# Fitting an antibody to an anti-sigma factor antagonist

The starting design is an antibody Fv whose loops rest against a largely helical surface of its target, an anti-sigma factor antagonist from Paenibacillaceae.

Starting design: VH: EVQLVQSGAEVKKPGSSVKVSCKASGGSFRLSFISWVRQAPGQGLEWMGVILPYTGKANYAQKFQGRVTITADESTSTAYMELSSLRSEDTAVYYCARENLVYPDEFSWGQGTLVTVSS VL: NFMLTQPHSVSESPGKTVTISCTRSSGSIRSYPVQWYQQRPGSAPTTVIYENTKRPSGVPDRFSGSIDSSSNSASLTISGLKTEDEADYYCQSHENFLIQYVFGGGTKLTVL

Target: MFTYRLELIGQQITVYCEGDIDIDAGDTFEEQLEPELSEASNIILNLGAVQFVDSSGIGLLIKLVQDLQEQERQVWIEQTQPEVMEVFQLLQLDEILGKDTFR

Predicted structure:
Amino acid sequence: MFTYRLELIGQQITVYCEGDIDIDAGDTFEEQLEPELSEASNIILNLGAVQFVDSSGIGLLIKLVQDLQEQERQVWIEQTQPEVMEVFQLLQLDEILGKDTFR
Amino acid sequence: EVQLVQSGAEVKKPGSSVKVSCKASGGSFRLSFISWVRQAPGQGLEWMGVILPYTGKANYAQKFQGRVTITADESTSTAYMELSSLRSEDTAVYYCARENLVYPDEFSWGQGTLVTVSS
Amino acid sequence: NFMLTQPHSVSESPGKTVTISCTRSSGSIRSYPVQWYQQRPGSAPTTVIYENTKRPSGVPDRFSGSIDSSSNSASLTISGLKTEDEADYYCQSHENFLIQYVFGGGTKLTVL
């Protein structure tokens, strides 16, 4: 089950993601998380408590980050665990989202 | 609406090669996986391999490793499958299938390409 | 490597309900989404279920998909069977994240 909490400091929101980003996370991303990010200029996605992603979860992440980038917002992904990072590297996600997105 | 249109049927001699094309329209070609699946007469679906066009990386089923080459051309939204050293057992309908990472409801199949290998 | 095992055939009367199973031999059925395809004779397959439970536009709601972790299986359920539902049905999932596809052997549905 995917959950998150937000930390707002000025124009920056940090999203502390927890659990699995998978097929079951779609409603949470689209109906809860995305609307809450509408006012922030800088978004940090902290994946430190995310241990698993599936193909649906990768699609959700790509869509979220690309939508925010198209709105000219700055997005970074941090604290990705090794097993999840292996998936990101297999798919060359840094080529899709931009190499500077991962820090 | 996502559509996949494949090249026409082919008749080949044993030992030759065949290259089948699969042109996609609609949706994002870049974020799609394009699989090739064949079906011999009276048999089930047999996965041959997949490509992610953005990376140009293909992965093949072990049975076909060394005989199949899958490629993609982003500029024309077209994937290709080439099968070499054809045998009569390769007579089948060859399908392409598309799965999109961002829009999973865009899963679609091409119409199929009959390849007949006869002496 | 894993297999997806389906019954070879199932049959049921018009108006009744049928369930086609798809059992994963290793790894969790939840690890990757399951798709279901319908193939009528002489036609290309068409998608009837994607992402375990979802229907593409145009697929009747009498088609439903489900996952059961305890039996490590997926199921396609067709209620209100019609003679036009007579077809081969295939489940499909992945072995190595997005880069290895695995198909079940297929199930011939006969509507008597």

Numbering runs sequentially along each chain, and antibody residues are marked heavy or light. Light F97 lies against target D54, S55, I58, V87 and L91, while light E51 hydrogen-bonds to target S56. Heavy V102 meets target I62 and K63, and heavy L31 and Y54 meet target I96.

All structures and binding outcomes here are computed, not measured. Each mutant is made from and compared with the reference, the best design so far.

## 1. Heavy L101->S

Heavy L101, in CDR-H3, grazes target S55, G59 and I62. Can serine stand in?

The mutant is a poorer predicted binder and cannot be placed reliably. Leucine probably supplies hydrophobic cover or loop support that small, polar serine lacks.

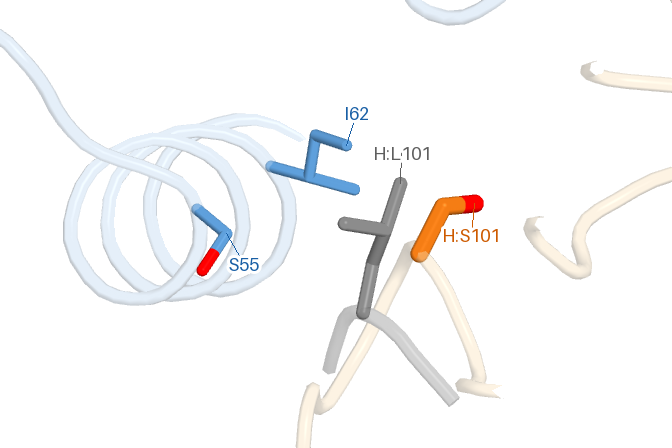
Heavy L101->S beside target S55 and I62, with the old side chain gray, the new one orange and target residues blue. Throughout, dashed lines are the polar contacts of just the one model drawn; the text goes by what most predictions agree on, which may be fewer bonds.

## 2. Heavy K57->L

Heavy K57, in CDR-H2, brushes target L90 and Q92. What does uncharged leucine do?

Predicted binding is about unchanged, so the reference stays. Leucine skims target L90 and L91, and heavy L101 gains contact with target I58, apparently to little effect.

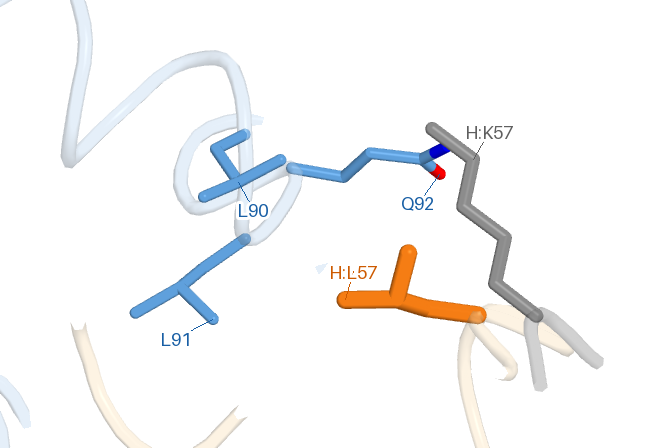
Heavy K57->L near target L90, L91 and Q92.

## 3. Heavy L31->I / light L98->S / light I99->V

These residues rest on target I96, S55 and L90, respectively. What follows from replacing all three?

The result is a far poorer predicted binder with no dependable pose. Trimming neighboring hydrophobic residues in CDR-L3 may be responsible, but no replacement is isolated.

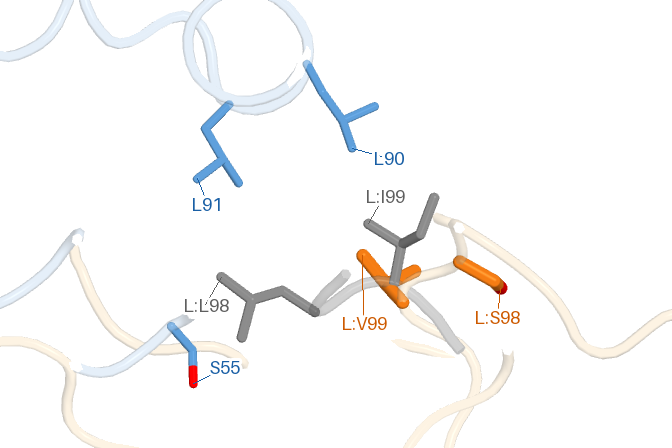
Light L98->S / I99->V overlaid on the earlier pose, with target S55, L90 and L91.

## 4. Heavy F33->L / light S31->R

Heavy F33 just reaches target L91, and light S31 grazes target F52 and D54. How do leucine and arginine fare?

They give a better predicted binder, the new reference. Heavy L33 makes no lasting contact, while light R31 lies against target F52, plausibly because arginine suits aromatic rings. Hydrogen bonds also form from heavy T55 to target Q92 and from heavy K57 to the target L90 backbone. Neither replacement can take sole credit.

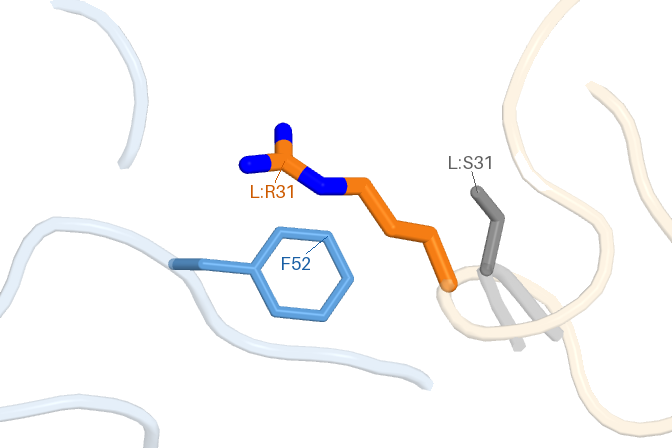
Light S31->R beside target F52.

## 5. Light N96->G

Light N96, in CDR-L3, has only faint contact with target L90. Does its side chain matter?

Glycine makes a poorer predicted binder. It has no stable target contact, both recently gained hydrogen bonds vanish, and light F97 leaves target D54. Added loop flexibility may unsettle the wider interface.

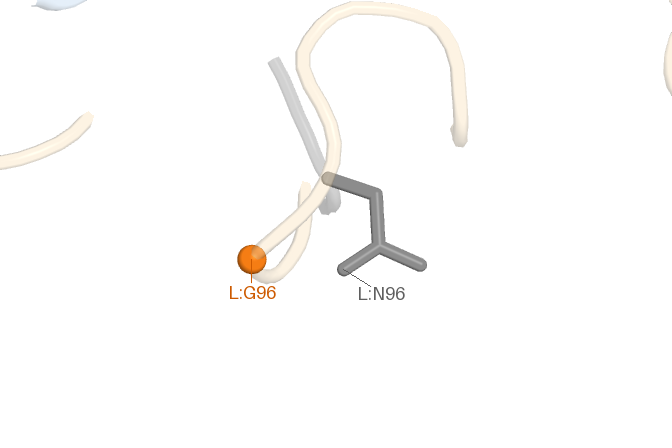
Light N96->G, with the old binder overlaid on the new pose and no target residue near enough to draw.

## 6. Heavy L31->F / heavy L52->Y / light R31->F

Heavy L31 skims target Q66 and I96, heavy L52 skims target L91 and I96, and light R31 rests on target F52. Do three aromatic rings fit?

This is a far poorer predicted binder, and its placement is uncertain. Crowding near target I96 and loss of the arginine are both possible causes.

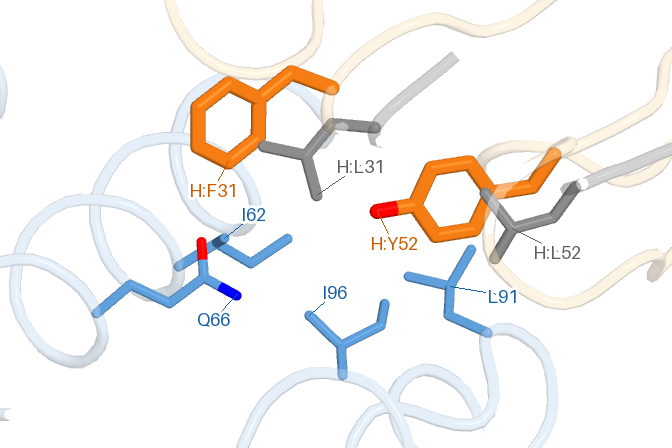
Heavy L31->F / L52->Y with target I62, Q66, L91 and I96.

## 7. Heavy Y54->V

Heavy Y54, in CDR-H2, leans on target I96. What happens with the smaller valine?

The mutant is a comparable predicted binder and is not kept. Valine still meets target I96, suggesting that the ring is dispensable.

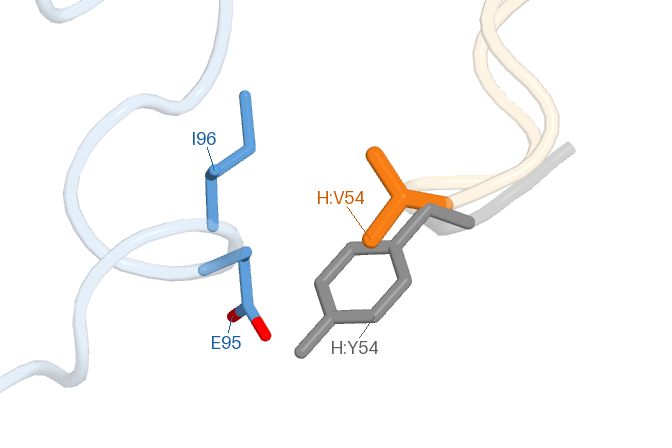
Heavy Y54->V near target E95 and I96.

## 8. Heavy Y54->I

What if isoleucine replaces that tyrosine against target I96?

Predicted binding again holds about level, and the reference stands. Isoleucine keeps the hydrophobic contact. Heavy K57 loses its bond to the target L90 backbone, which therefore seems to contribute little.

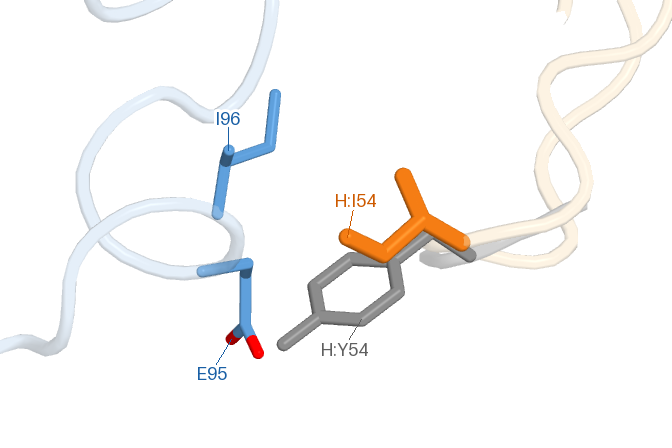
Heavy Y54->I near target E95 and I96.

## 9. Heavy Y54->I / heavy V102->I / light R31->S

Heavy Y54 meets target I96, heavy V102 meets target I62 and K63, and light R31 meets target F52. What does this combination do?

A far poorer predicted binder results. Both isoleucines keep their partners, but serine only brushes target F52 and D54, and the heavy T55 and K57 hydrogen bonds disappear. Since heavy Y54->I alone is neutral, suspicion falls on the other replacements or the combination.

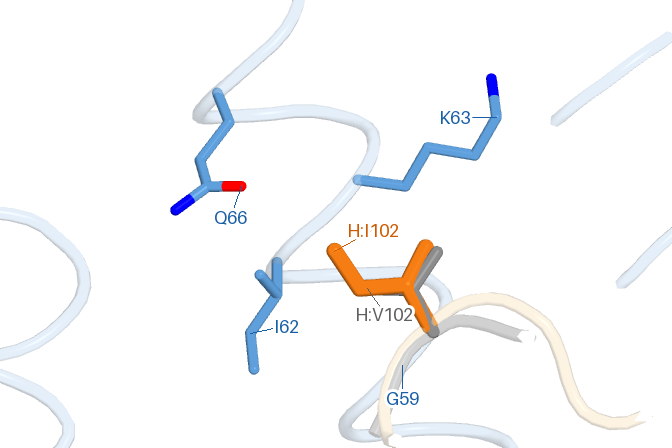
Heavy V102->I among target G59, I62, K63 and Q66.

## 10. Heavy K57->A

In the reference, heavy K57 bonds to the target L90 backbone and lies along target Q92. What if it shrinks to alanine?

The mutant is a better predicted binder and becomes the reference. Alanine hardly reaches either residue, heavy T55 loses its hydrogen bond, and light F97 leaves target D54 and V87. However, light N96 now meets target D54 and hydrogen-bonds to the backbone of target V53 and S55. Leucine also removed the charge, without benefit, so small size may be what lets the antibody resettle.

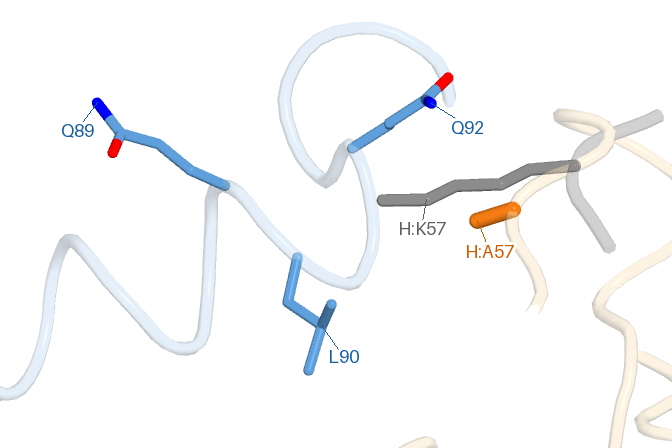
Heavy K57->A beside target Q89, L90 and Q92.

## 11. Heavy L31->D / light F97->Y

Heavy L31 grazes target Q66 and I96, while light F97 sits against target S55, I58 and L91. How is added polarity received?

The pair yields a far poorer predicted binder. Aspartate keeps the faint contacts, tyrosine shifts to target V87, and light N96 loses its backbone bonds. The hydroxyl or the charge may be ill suited to hydrophobic neighbors.

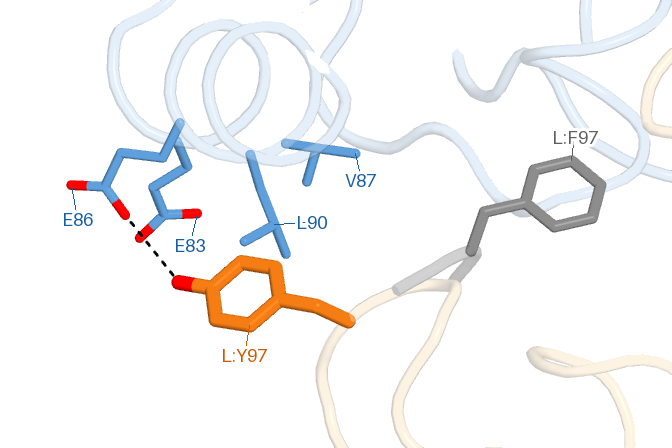
Light F97->Y with target E83, E86, V87 and L90, the old binder overlaid on the new pose.

## 12. Heavy L31->F

Heavy L31, in CDR-H1, only skims target Q66 and I96. What does phenylalanine alone do?

It makes a poorer predicted binder. The ring presses against target I62, Q66 and I96, but light N96 loses its backbone bonds. Extra bulk here may tilt the light chain out of position.

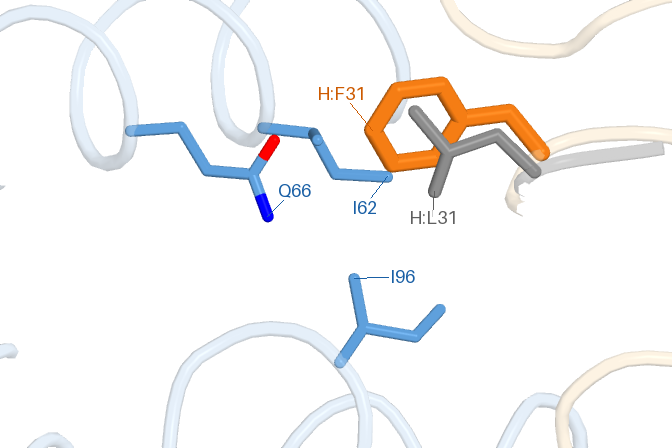
Heavy L31->F beside target I62, Q66 and I96.

## 13. Heavy S28->T / light Y32->F / light N96->S

Heavy S28 has no regular partner, and light Y32 rests on target F52. Light N96 bonds to target V53 and S55 and touches target D54 and V87. Are conservative replacements tolerated?

Together they produce a far poorer predicted binder. Threonine stays free and phenylalanine keeps target F52, but serine merely grazes target V87. The likeliest cause, though not isolated, is that serine cannot reach the backbone.

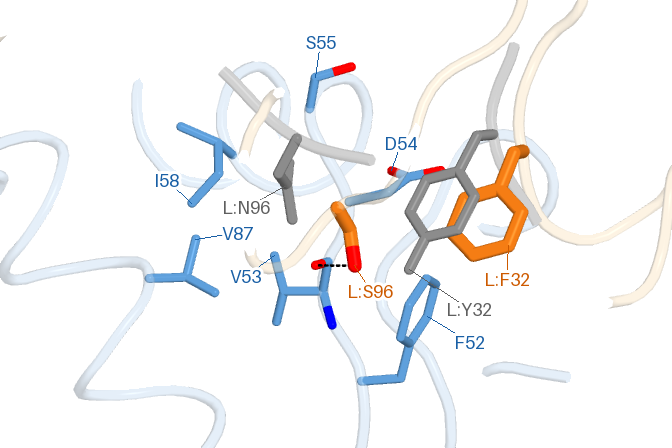
Light Y32->F / N96->S with target F52, V53, D54, S55, I58 and V87.

## 14. Heavy Y54->V / heavy A58->K / light F97->P

Heavy Y54 touches target I96, heavy A58 has no lasting contact, and light F97 meets target S55, I58 and L91. What comes of removing both rings and adding lysine?

This mutant is a better predicted binder, and all three replacements carry forward. Valine skims target I96, lysine finds no steady partner, and proline keeps target S55 and L91. Heavy T55 bonds to target Q92 again, and heavy A57 settles against it. Proline may stiffen the loop beside light N96, but its share of the gain is unknown.

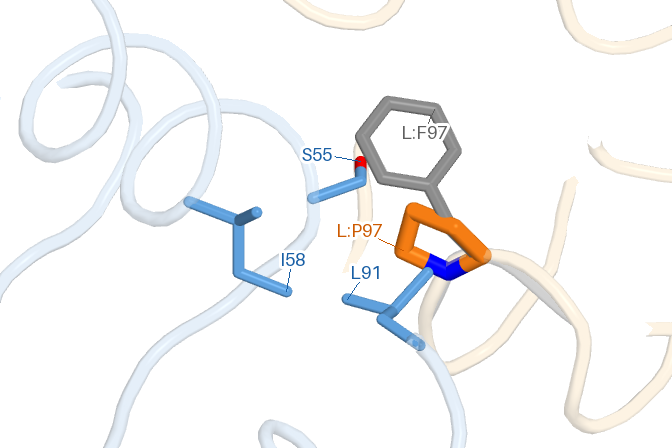
Light F97->P beside target S55, I58 and L91.

## 15. Heavy P53->A / light E95->D

Heavy P53 has no stable target contact, and light E95 just reaches target S55. Do such peripheral positions count?

Changing them gives a poorer predicted binder. Neither new residue holds a contact, and although heavy V54 closes on target I96, light N96 loses its backbone bonds. Either original residue may help shape its loop.

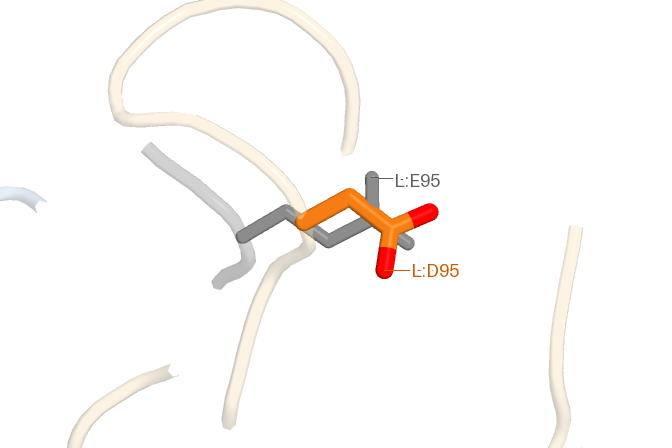
Light E95->D, with no target residue near enough to draw.

## 16. Heavy A57->F / light I99->V

Heavy A57 rests on target Q92, and light I99 on target L90. What if one grows and the other shrinks?

The outcome is a far poorer predicted binder. Phenylalanine meets target L90 and L91, while valine loses touch. The bonds from heavy T55 to target Q92 and from light N96 to target S55 break. Bulk, lost reach or both may be responsible.

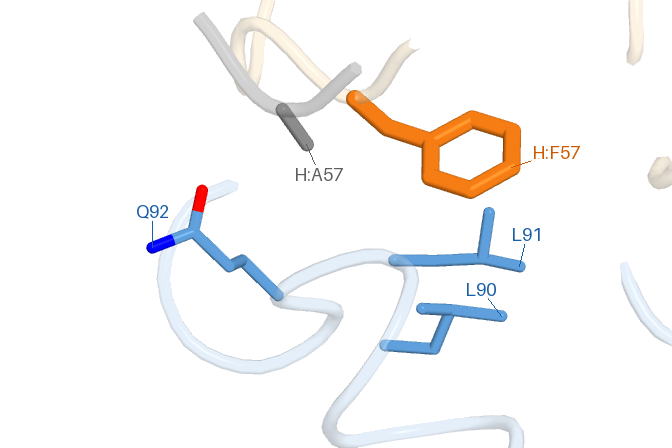
Heavy A57->F near target L90, L91 and Q92.

## What the target wants

Mutant 14 is the best overall, a far better predicted binder than the start, with a confidently modelled interface. It carries heavy F33->L / Y54->V / K57->A / A58->K and light S31->R / F97->P.

Final design: VH: EVQLVQSGAEVKKPGSSVKVSCKASGGSFRLSLISWVRQAPGQGLEWMGVILPVTGAKNYAQKFQGRVTITADESTSTAYMELSSLRSEDTAVYYCARENLVYPDEFSWGQGTLVTVSS VL: NFMLTQPHSVSESPGKTVTISCTRSSGSIRRYPVQWYQQRPGSAPTTVIYENTKRPSGVPDRFSGSIDSSSNSASLTISGLKTEDEADYYCQSHENPLIQYVFGGGTKLTVL

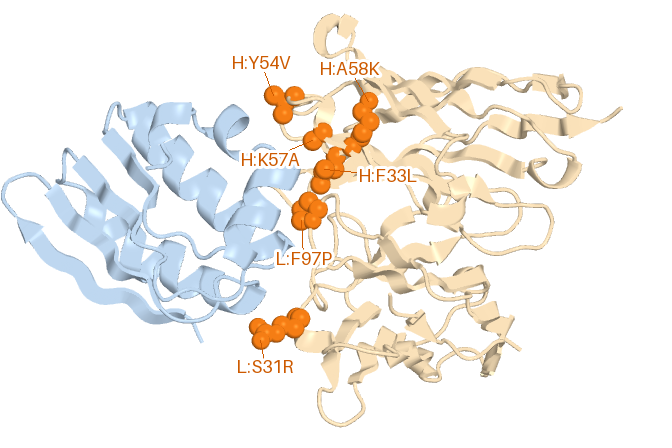
The final complex, with the target pale blue, the binder pale orange and side chains that differ from the start as orange spheres.

The predictions favor asparagine at light 96, bonded to the backbone of target V53 and S55, with proline accepted beside it. They also support arginine at light 31, which in the final model lies on target F52 and forms a salt bridge with target D20. Light E51 and heavy T55, neither ever replaced, supply hydrogen bonds to target S56 and Q92.

Hydrophobic side chains carry much of the rest: heavy L101 and V102 at target I62, and light L98 and I99 at target L90. Heavy 57 does best with alanine among the residues tried, while heavy 54 accepts tyrosine, valine or isoleucine.

The predictions discourage shortening light N96, placing serine at heavy 101 and adding a ring at heavy 31. Extra local packing appears to be a poor trade when it costs light N96 its hold on the target backbone.